Mutating a minibinder against a Sphingobacterium HTH luxR-type domain-containing protein

One lysine stood out on our target, a long, positively charged side chain in a helical stretch rich in leucine and isoleucine. That target was an HTH luxR-type domain-containing protein from Sphingobacterium. Every structure and every verdict on binding here was computed, and none was measured.

The target sequence was: MRAKKETDEELLQLVRDQDSRVAYEELYKRFYAVLLRLAYQKIADFAAAEDIVQDILLQVWKRRTRIVLKERLASYLAKAVKYKVLDIIAKNKNKDLYLSAVGDELTGIISNTDYAARESLFKEYIDEELSKLPPRMRETFLLSREEGLTHEEIASQLGISIHTVSTHITKAISILKKKLLINSFLVIIS

The starting binder, 65 residues long, was: MDFLYKIMFYLLGLDSPEKKEEFKEEFKRITEKFKEILRDGNVSPEEIREFLKDLLDLLDEFEKQ

In silico complex, binder last:
């Protein structure tokens, strides 16, 4: 039976005082998707974002008797994500992405209204990924999708084989499909 | 949602109104199932992975068209 309608802090108190796994599982489920979205927006690496969130939530359980909240639990967890991302950036993995996102977001982050993937943000990600494709692959893909040319027409226009056209389009779709999947998830959970 | 569909049809190269409608029906089924899970505010990592797998399988199905 899931514990519904308790505040986050009431659930944490049950975890702390009673070792309640039911309350812990409820907190885990409440925060997993929101923290994952927050971490992904800051580091843009889905596997790393999952690792960050899993570690943070595991530490809630492990340190349950030592956590002293000076703020709402949501704010505490959002800060934990921020510090984990900063730790990774200090190792020079994704510093440029983080610097653009250093804004203002202590207590409002958990409401997730600012991180809803809106149509413009989604389109921006797709356009950016198109710009990262090798030039011939991008050109081939755009001729197929924007101009509606058959593979034969594209091959003739670009002076390459039909097999190369087919390969470029398949690879372009594969690359873009990952970003579409993740952004669709972010839109739906918002 | 209409914009999301337009991008998906664009990426997959779906031109047929029949295939677009088939895609929309499956996409709605997958997303409504997941939205029911989200309505409680309690979603597990396994449920998220299942949802993402269902979406990937759908995209793969229509890519081969």

Each design added mutations to the running best binder and was compared with it.

The first design combined K35M in helix 2 with E63R in the tail. Their original contacts were unknown, because the starting binder could not be placed reliably on the target. It ranked worse. Its own placement was also uncertain, leaving no contacts to explain why.

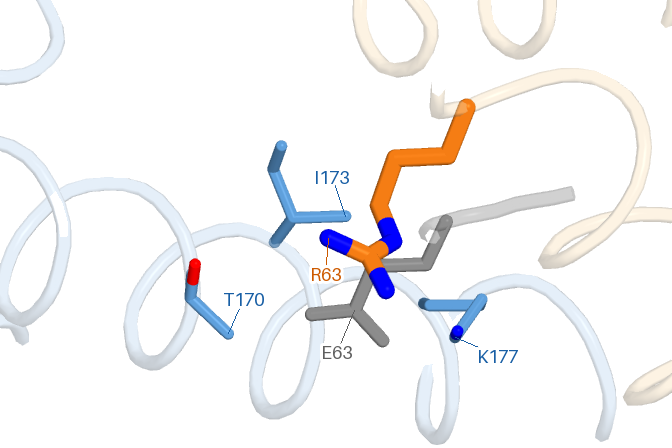
E63R near target T170, I173 and K177, with the old side chain gray, the new one orange and target residues blue. In every panel, a dashed line is a polar contact in that particular model; only those that persist from model to model count as bonds in the text.

Next came Y10K in helix 1 and N42E in a loop, again with no known contacts. Predicted binding was about the same, and the binder still had no dependable position.

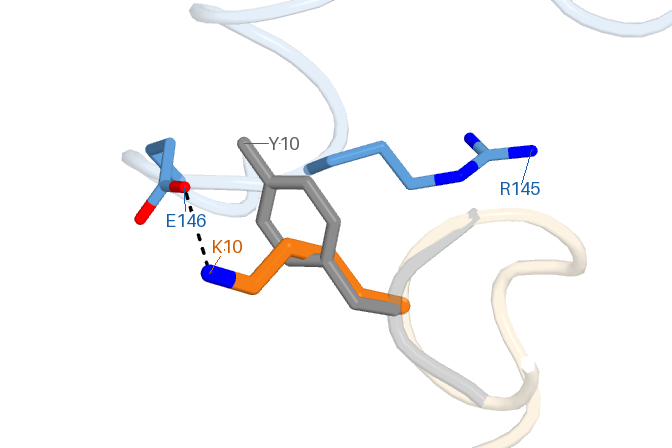
Y10K near target R145 and E146, with the old binder overlaid on the new pose.

D2S and L11I both altered helix 1 of the unplaced starting binder. This design ranked better and became the running best. S2 made no lasting contact, but I11 lay against target L176 and L180, and its backbone hydrogen-bonded to target R145. The branched isoleucine plausibly suited that hydrophobic patch, although neither mutation was tested alone.

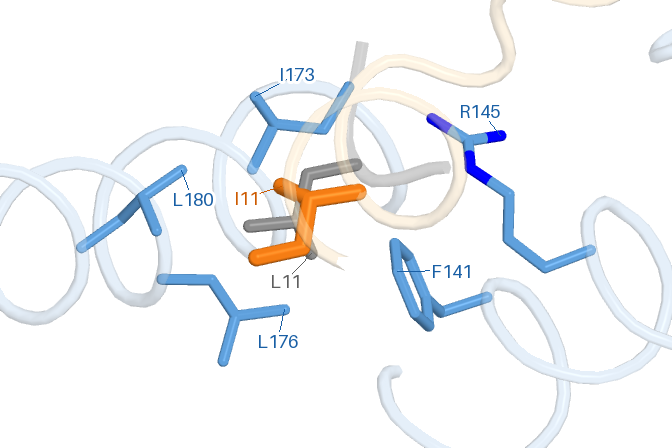
L11I among target F141, R145, I173, L176 and L180.

In helix 2, T31V and K35Y replaced two residues resting on target I188. The ranking hardly moved, so neither was kept. Both new side chains still met I188, and Y35 added a hydrogen bond to its backbone, with no evident net benefit.

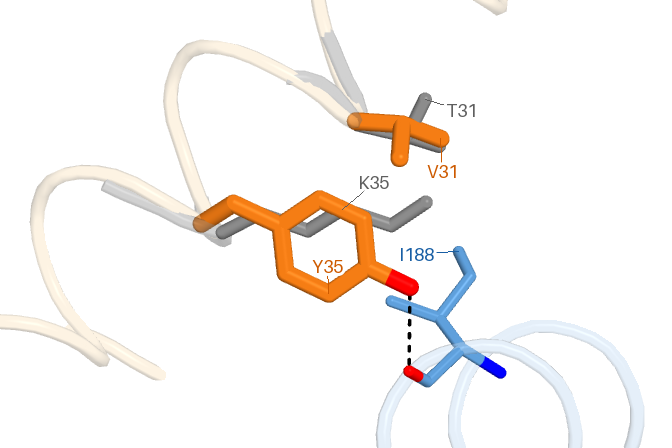
T31V and K35Y beside target I188, with the old binder overlaid on the new pose.

F34Y changed a helix 2 ring that touched target F185, while E63K changed a tail glutamate that touched target I173 and formed a salt bridge with our lysine, K177. Predicted binding was weaker. The binder could no longer be placed with confidence. A positive charge facing K177 could have been responsible, as could a hydroxyl in a greasy contact.

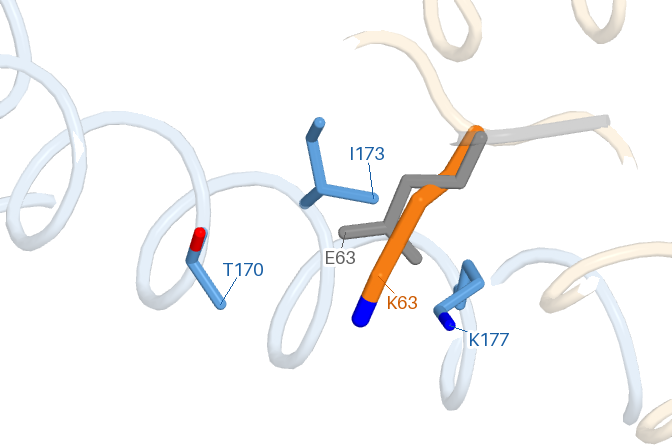
E63K near target T170, I173 and K177, with the variant overlaid on the earlier pose.

Then came L59F and Q65N. In helix 3, L59 had leaned on target K177 and L181, whereas Q65, at the end of the chain, had no regular partner. The design ranked far better, and both mutations were carried forward. F59 reached target L180 as well, and N65 hydrogen-bonded to target H151 and T170. Binder L52 also gained target F185, and the K64 backbone bonded to target R145. The larger ring may have filled the hydrophobic surface more fully, and the tail may have helped.

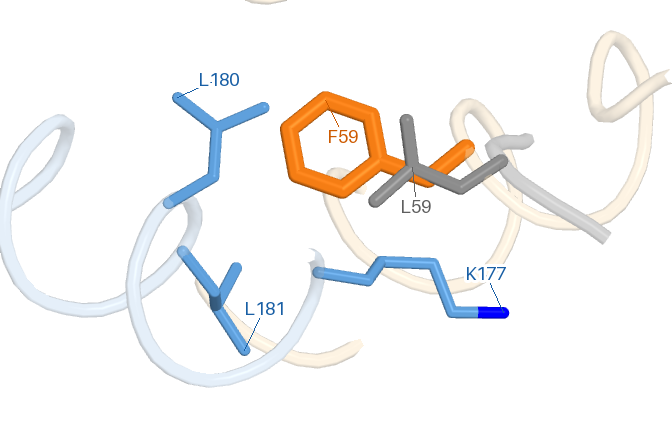
L59F beside target K177, L180 and L181.

K35R and L55M altered a helix 2 contact with target I188 and a helix 3 contact with target L181. This pair was predicted to bind worse. M55 kept L181, but R35 had no stable partner, and binder L56 lost target K177. Either mutation could have loosened the fit.

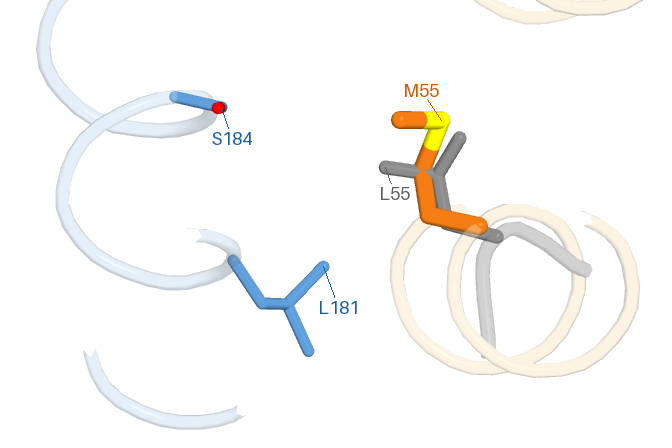
L55M beside target L181 and S184.

The next design paired L12I, at a helix 1 residue that only grazed target R145 and K177, with F59H, at the ring covering target K177, L180 and L181. It ranked far worse. I12 and H59 both touched K177, but histidine reached neither leucine. The binder shifted, gaining contacts elsewhere while its tail lost bonds to target R145 and T170. A polar ring was probably a poor cover for those leucines.

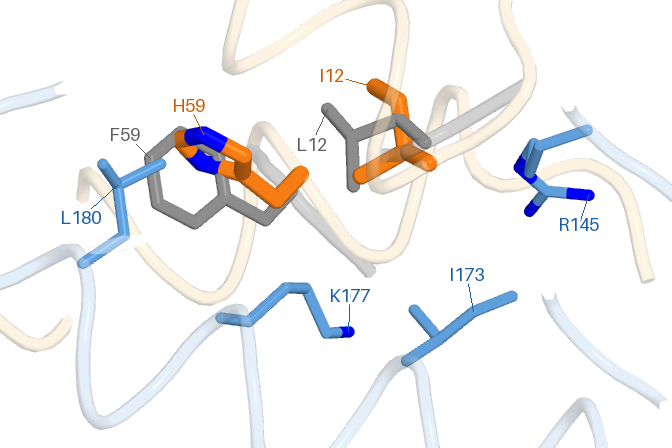
F59H and L12I near target R145, I173, K177 and L180, with the old binder overlaid on the new pose.

L56I and F59L changed that same ring and a helix 3 neighbor, which also touched target K177. Predicted binding was much weaker. I56 met target L181 instead, L59 fell short of target L180, and N65 lost its hydrogen bonds. Losing L180 in both replacements suggested that phenylalanine's reach mattered, though each came with a second mutation.

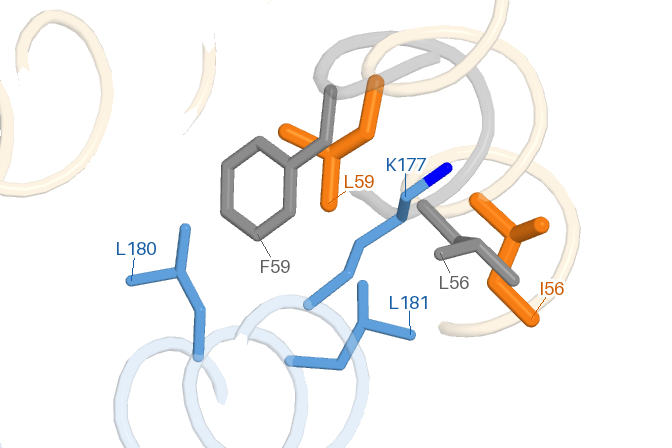
F59L and L56I beside target K177, L180 and L181.

N42D changed a loop residue that brushed target K29, and L52Y a helix 3 leucine nestled against target F46, L181 and F185. The result ranked far worse. D42 had no consistent contact, and Y52 kept the same neighbors, but binder I48, L56 and N65 lost contacts with target F185, K177 and H151, respectively. Perhaps the bulkier tyrosine pushed helix 3 out of place.

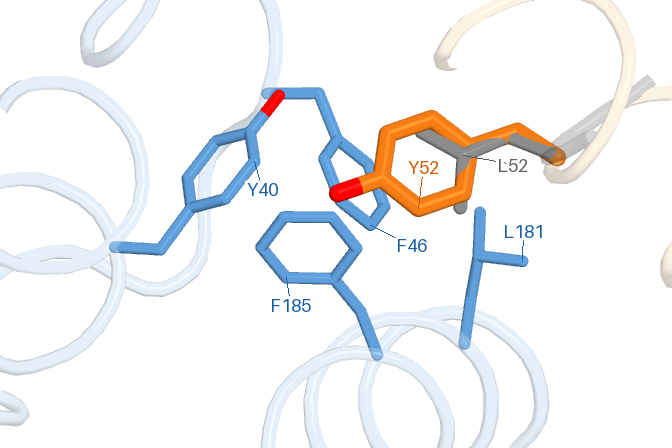
L52Y among target Y40, F46, L181 and F185.

Back in helix 1, F3L was paired with Y10K. F3 had touched target E119 and K123, while Y10 lay against target F141, R145 and E146, hydrogen-bonding to the last two. Predicted binding was essentially unchanged, and the running best stayed. L3 lost K123, and K10 lost packing against F141 and R145 but formed a salt bridge with E146. That charge pair, along with new contacts as the binder shifted, may have offset the losses.

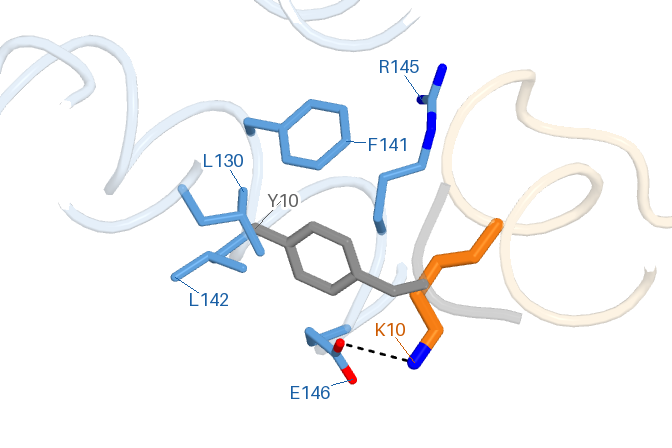
Y10K among target L130, F141, L142, R145 and E146.

F27Y and K35R both fell in helix 2, where F27 had no persistent contact and K35 touched target I188. This design was predicted to bind better and became the running best. Y27 lay against target S184 and hydrogen-bonded to it, while R35 kept I188. Binder F34 and L38 also reached I188, and L52 traded target F185 for V102. The new hydroxyl may have helped seat the helix, but its effect was not separated from the arginine's.

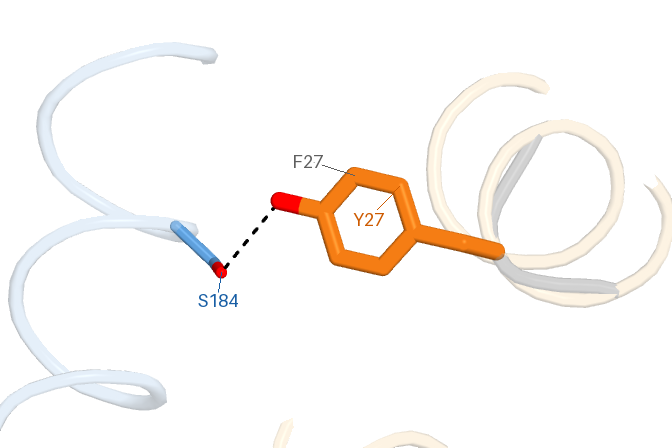
F27Y beside target S184, with the old binder overlaid on the new pose.

F3L returned with N65L. F3 touched target E119 and K123, and N65 by now hydrogen-bonded to target H151, S166 and T170. The design ranked about level and was not kept. L3 retained only E119, and L65 only a backbone bond to H151. So the asparagine's bonds seemed dispensable, which pointed toward F59 as the likelier source of the earlier large gain.

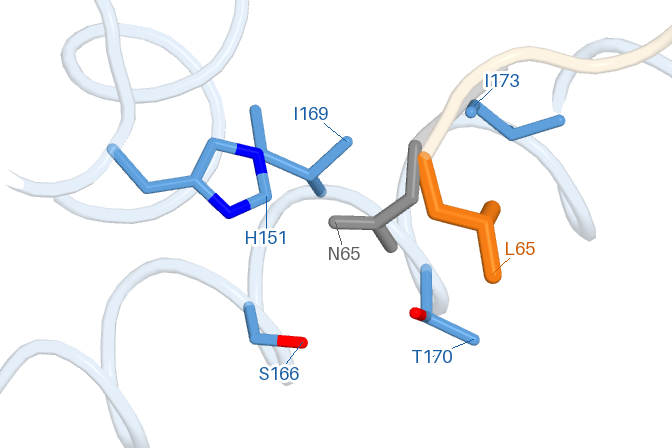
N65L among target H151, S166, I169, T170 and I173.

Y10K and N42E were then tried on this running best, where Y10 held target F141, R145 and E146 and N42 had no fixed partner. Here the pair ranked worse. K10 again exchanged ring packing for a salt bridge with E146, and binder L52 lost target L181. The contacts did not clearly explain why Y10K had been tolerated in earlier designs.

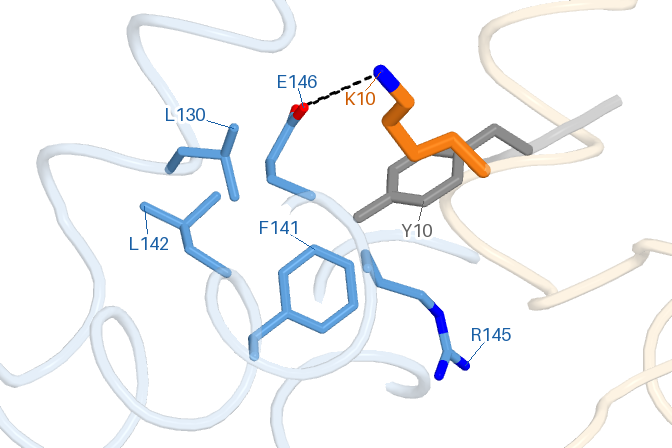
Y10K near target L130, F141, L142, R145 and E146.

Another design joined F3L, at the ring touching target E119 and K123, to K64S, at a tail residue whose backbone bonded to target R145. Predicted binding barely changed, and neither was adopted. L3 kept only E119, S64 just skimmed target R145 and I173, and N65 lost its backbone bond to target H151. These outer contacts apparently counted for little.

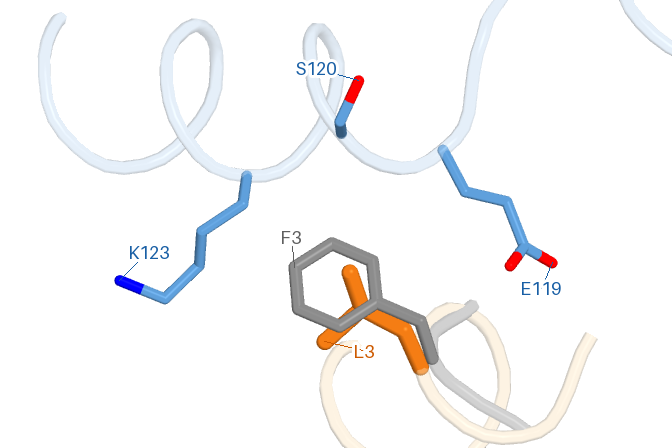
F3L beside target E119, S120 and K123.

I11N replaced the helix 1 isoleucine tucked against target I126, L176 and L180, and K53R a helix 3 lysine touching target L99. The design was predicted to bind far worse. No reliable placement remained. The likeliest cause was a polar amide among hydrophobic side chains, which offered it no hydrogen bonds.

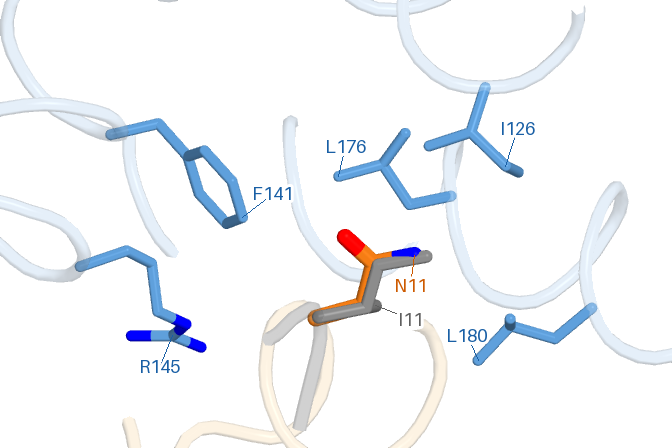
I11N among target I126, F141, R145, L176 and L180.

F34R changed the helix 2 ring on target F185 and I188, while L52I changed the helix 3 leucine on target V102, L106 and L181. This ranked far worse. R34 had no lasting contact, I52 kept only L181, and the binder moved, losing contacts with target K95, L99 and I189. Both the added charge and the altered branching could have spoiled the hydrophobic fit.

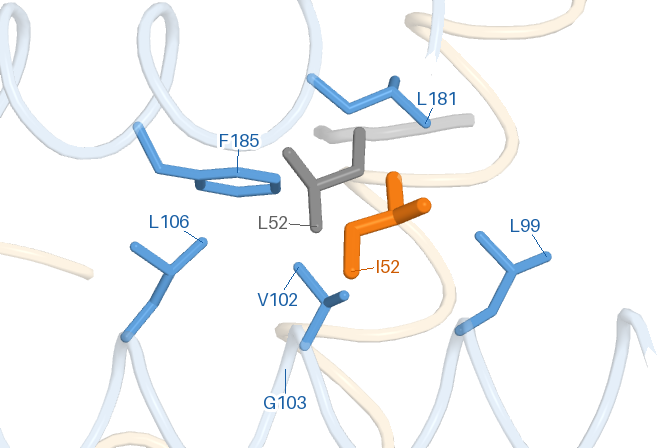
L52I among target L99, V102, L106, L181 and F185.

L56S came with E63Y. In helix 3, L56 had sat among target K95, Y98, L99 and L181, and in the tail E63 touched target I173 and paired with K177. Predicted binding was far weaker. S56 kept L181 and hydrogen-bonded to K177, Y63 kept I173 without the salt bridge, and the binder shifted. The new bond probably could not repay the lost packing and charge pairing.

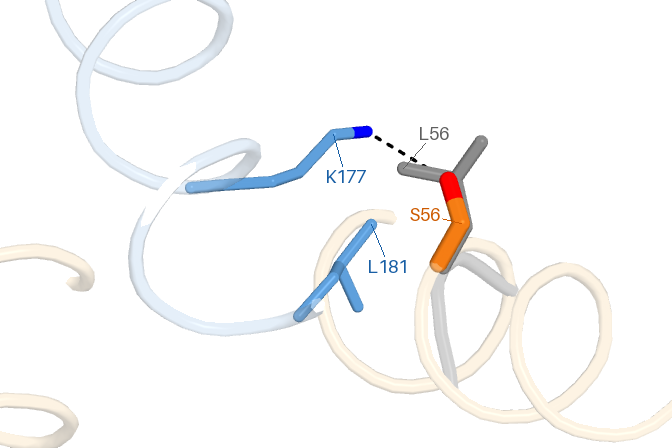
L56S beside target K177 and L181, with the old binder overlaid on the new pose.

The best design overall therefore carried D2S, L11I, F27Y, K35R, L59F and Q65N. It ranked far better than the start and had a confidently modelled interface.

Its sequence was: MSFLYKIMFYILGLDSPEKKEEFKEEYKRITEKFREILRDGNVSPEEIREFLKDLLDLFDEFEKN

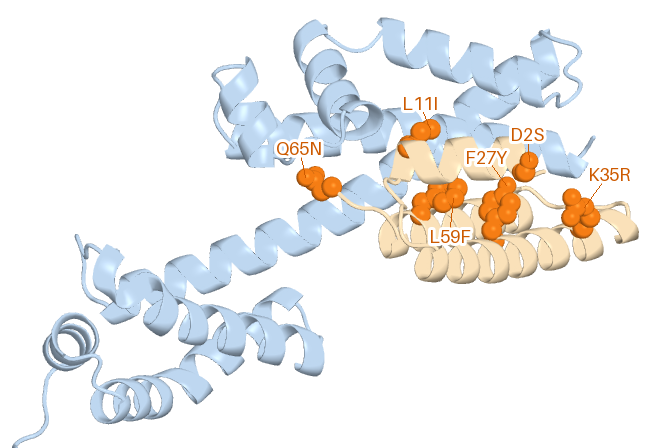
The final complex, with the target pale blue, the binder pale orange and side chains that differ from the start as orange spheres.

So what did this target want? With the caution that mutations always came in pairs, the predictions favored well-fitted hydrophobic side chains: isoleucine at binder position 11 against target I126, L176 and L180, phenylalanine at 59 across target K177, L180 and L181, leucines at 52 and 56, and phenylalanine at 34 against target F185 and I188. Around that core they favored a tyrosine at 27 bonding to target S184 and a glutamate at 63 facing target K177. Binder positions 3, 64 and 65 were forgiving, while tyrosine was the safer choice at 10. The predictions argued against polar or charged groups in the core, against reshaping its leucines, and against giving up the negative charge at 63 beside that lysine.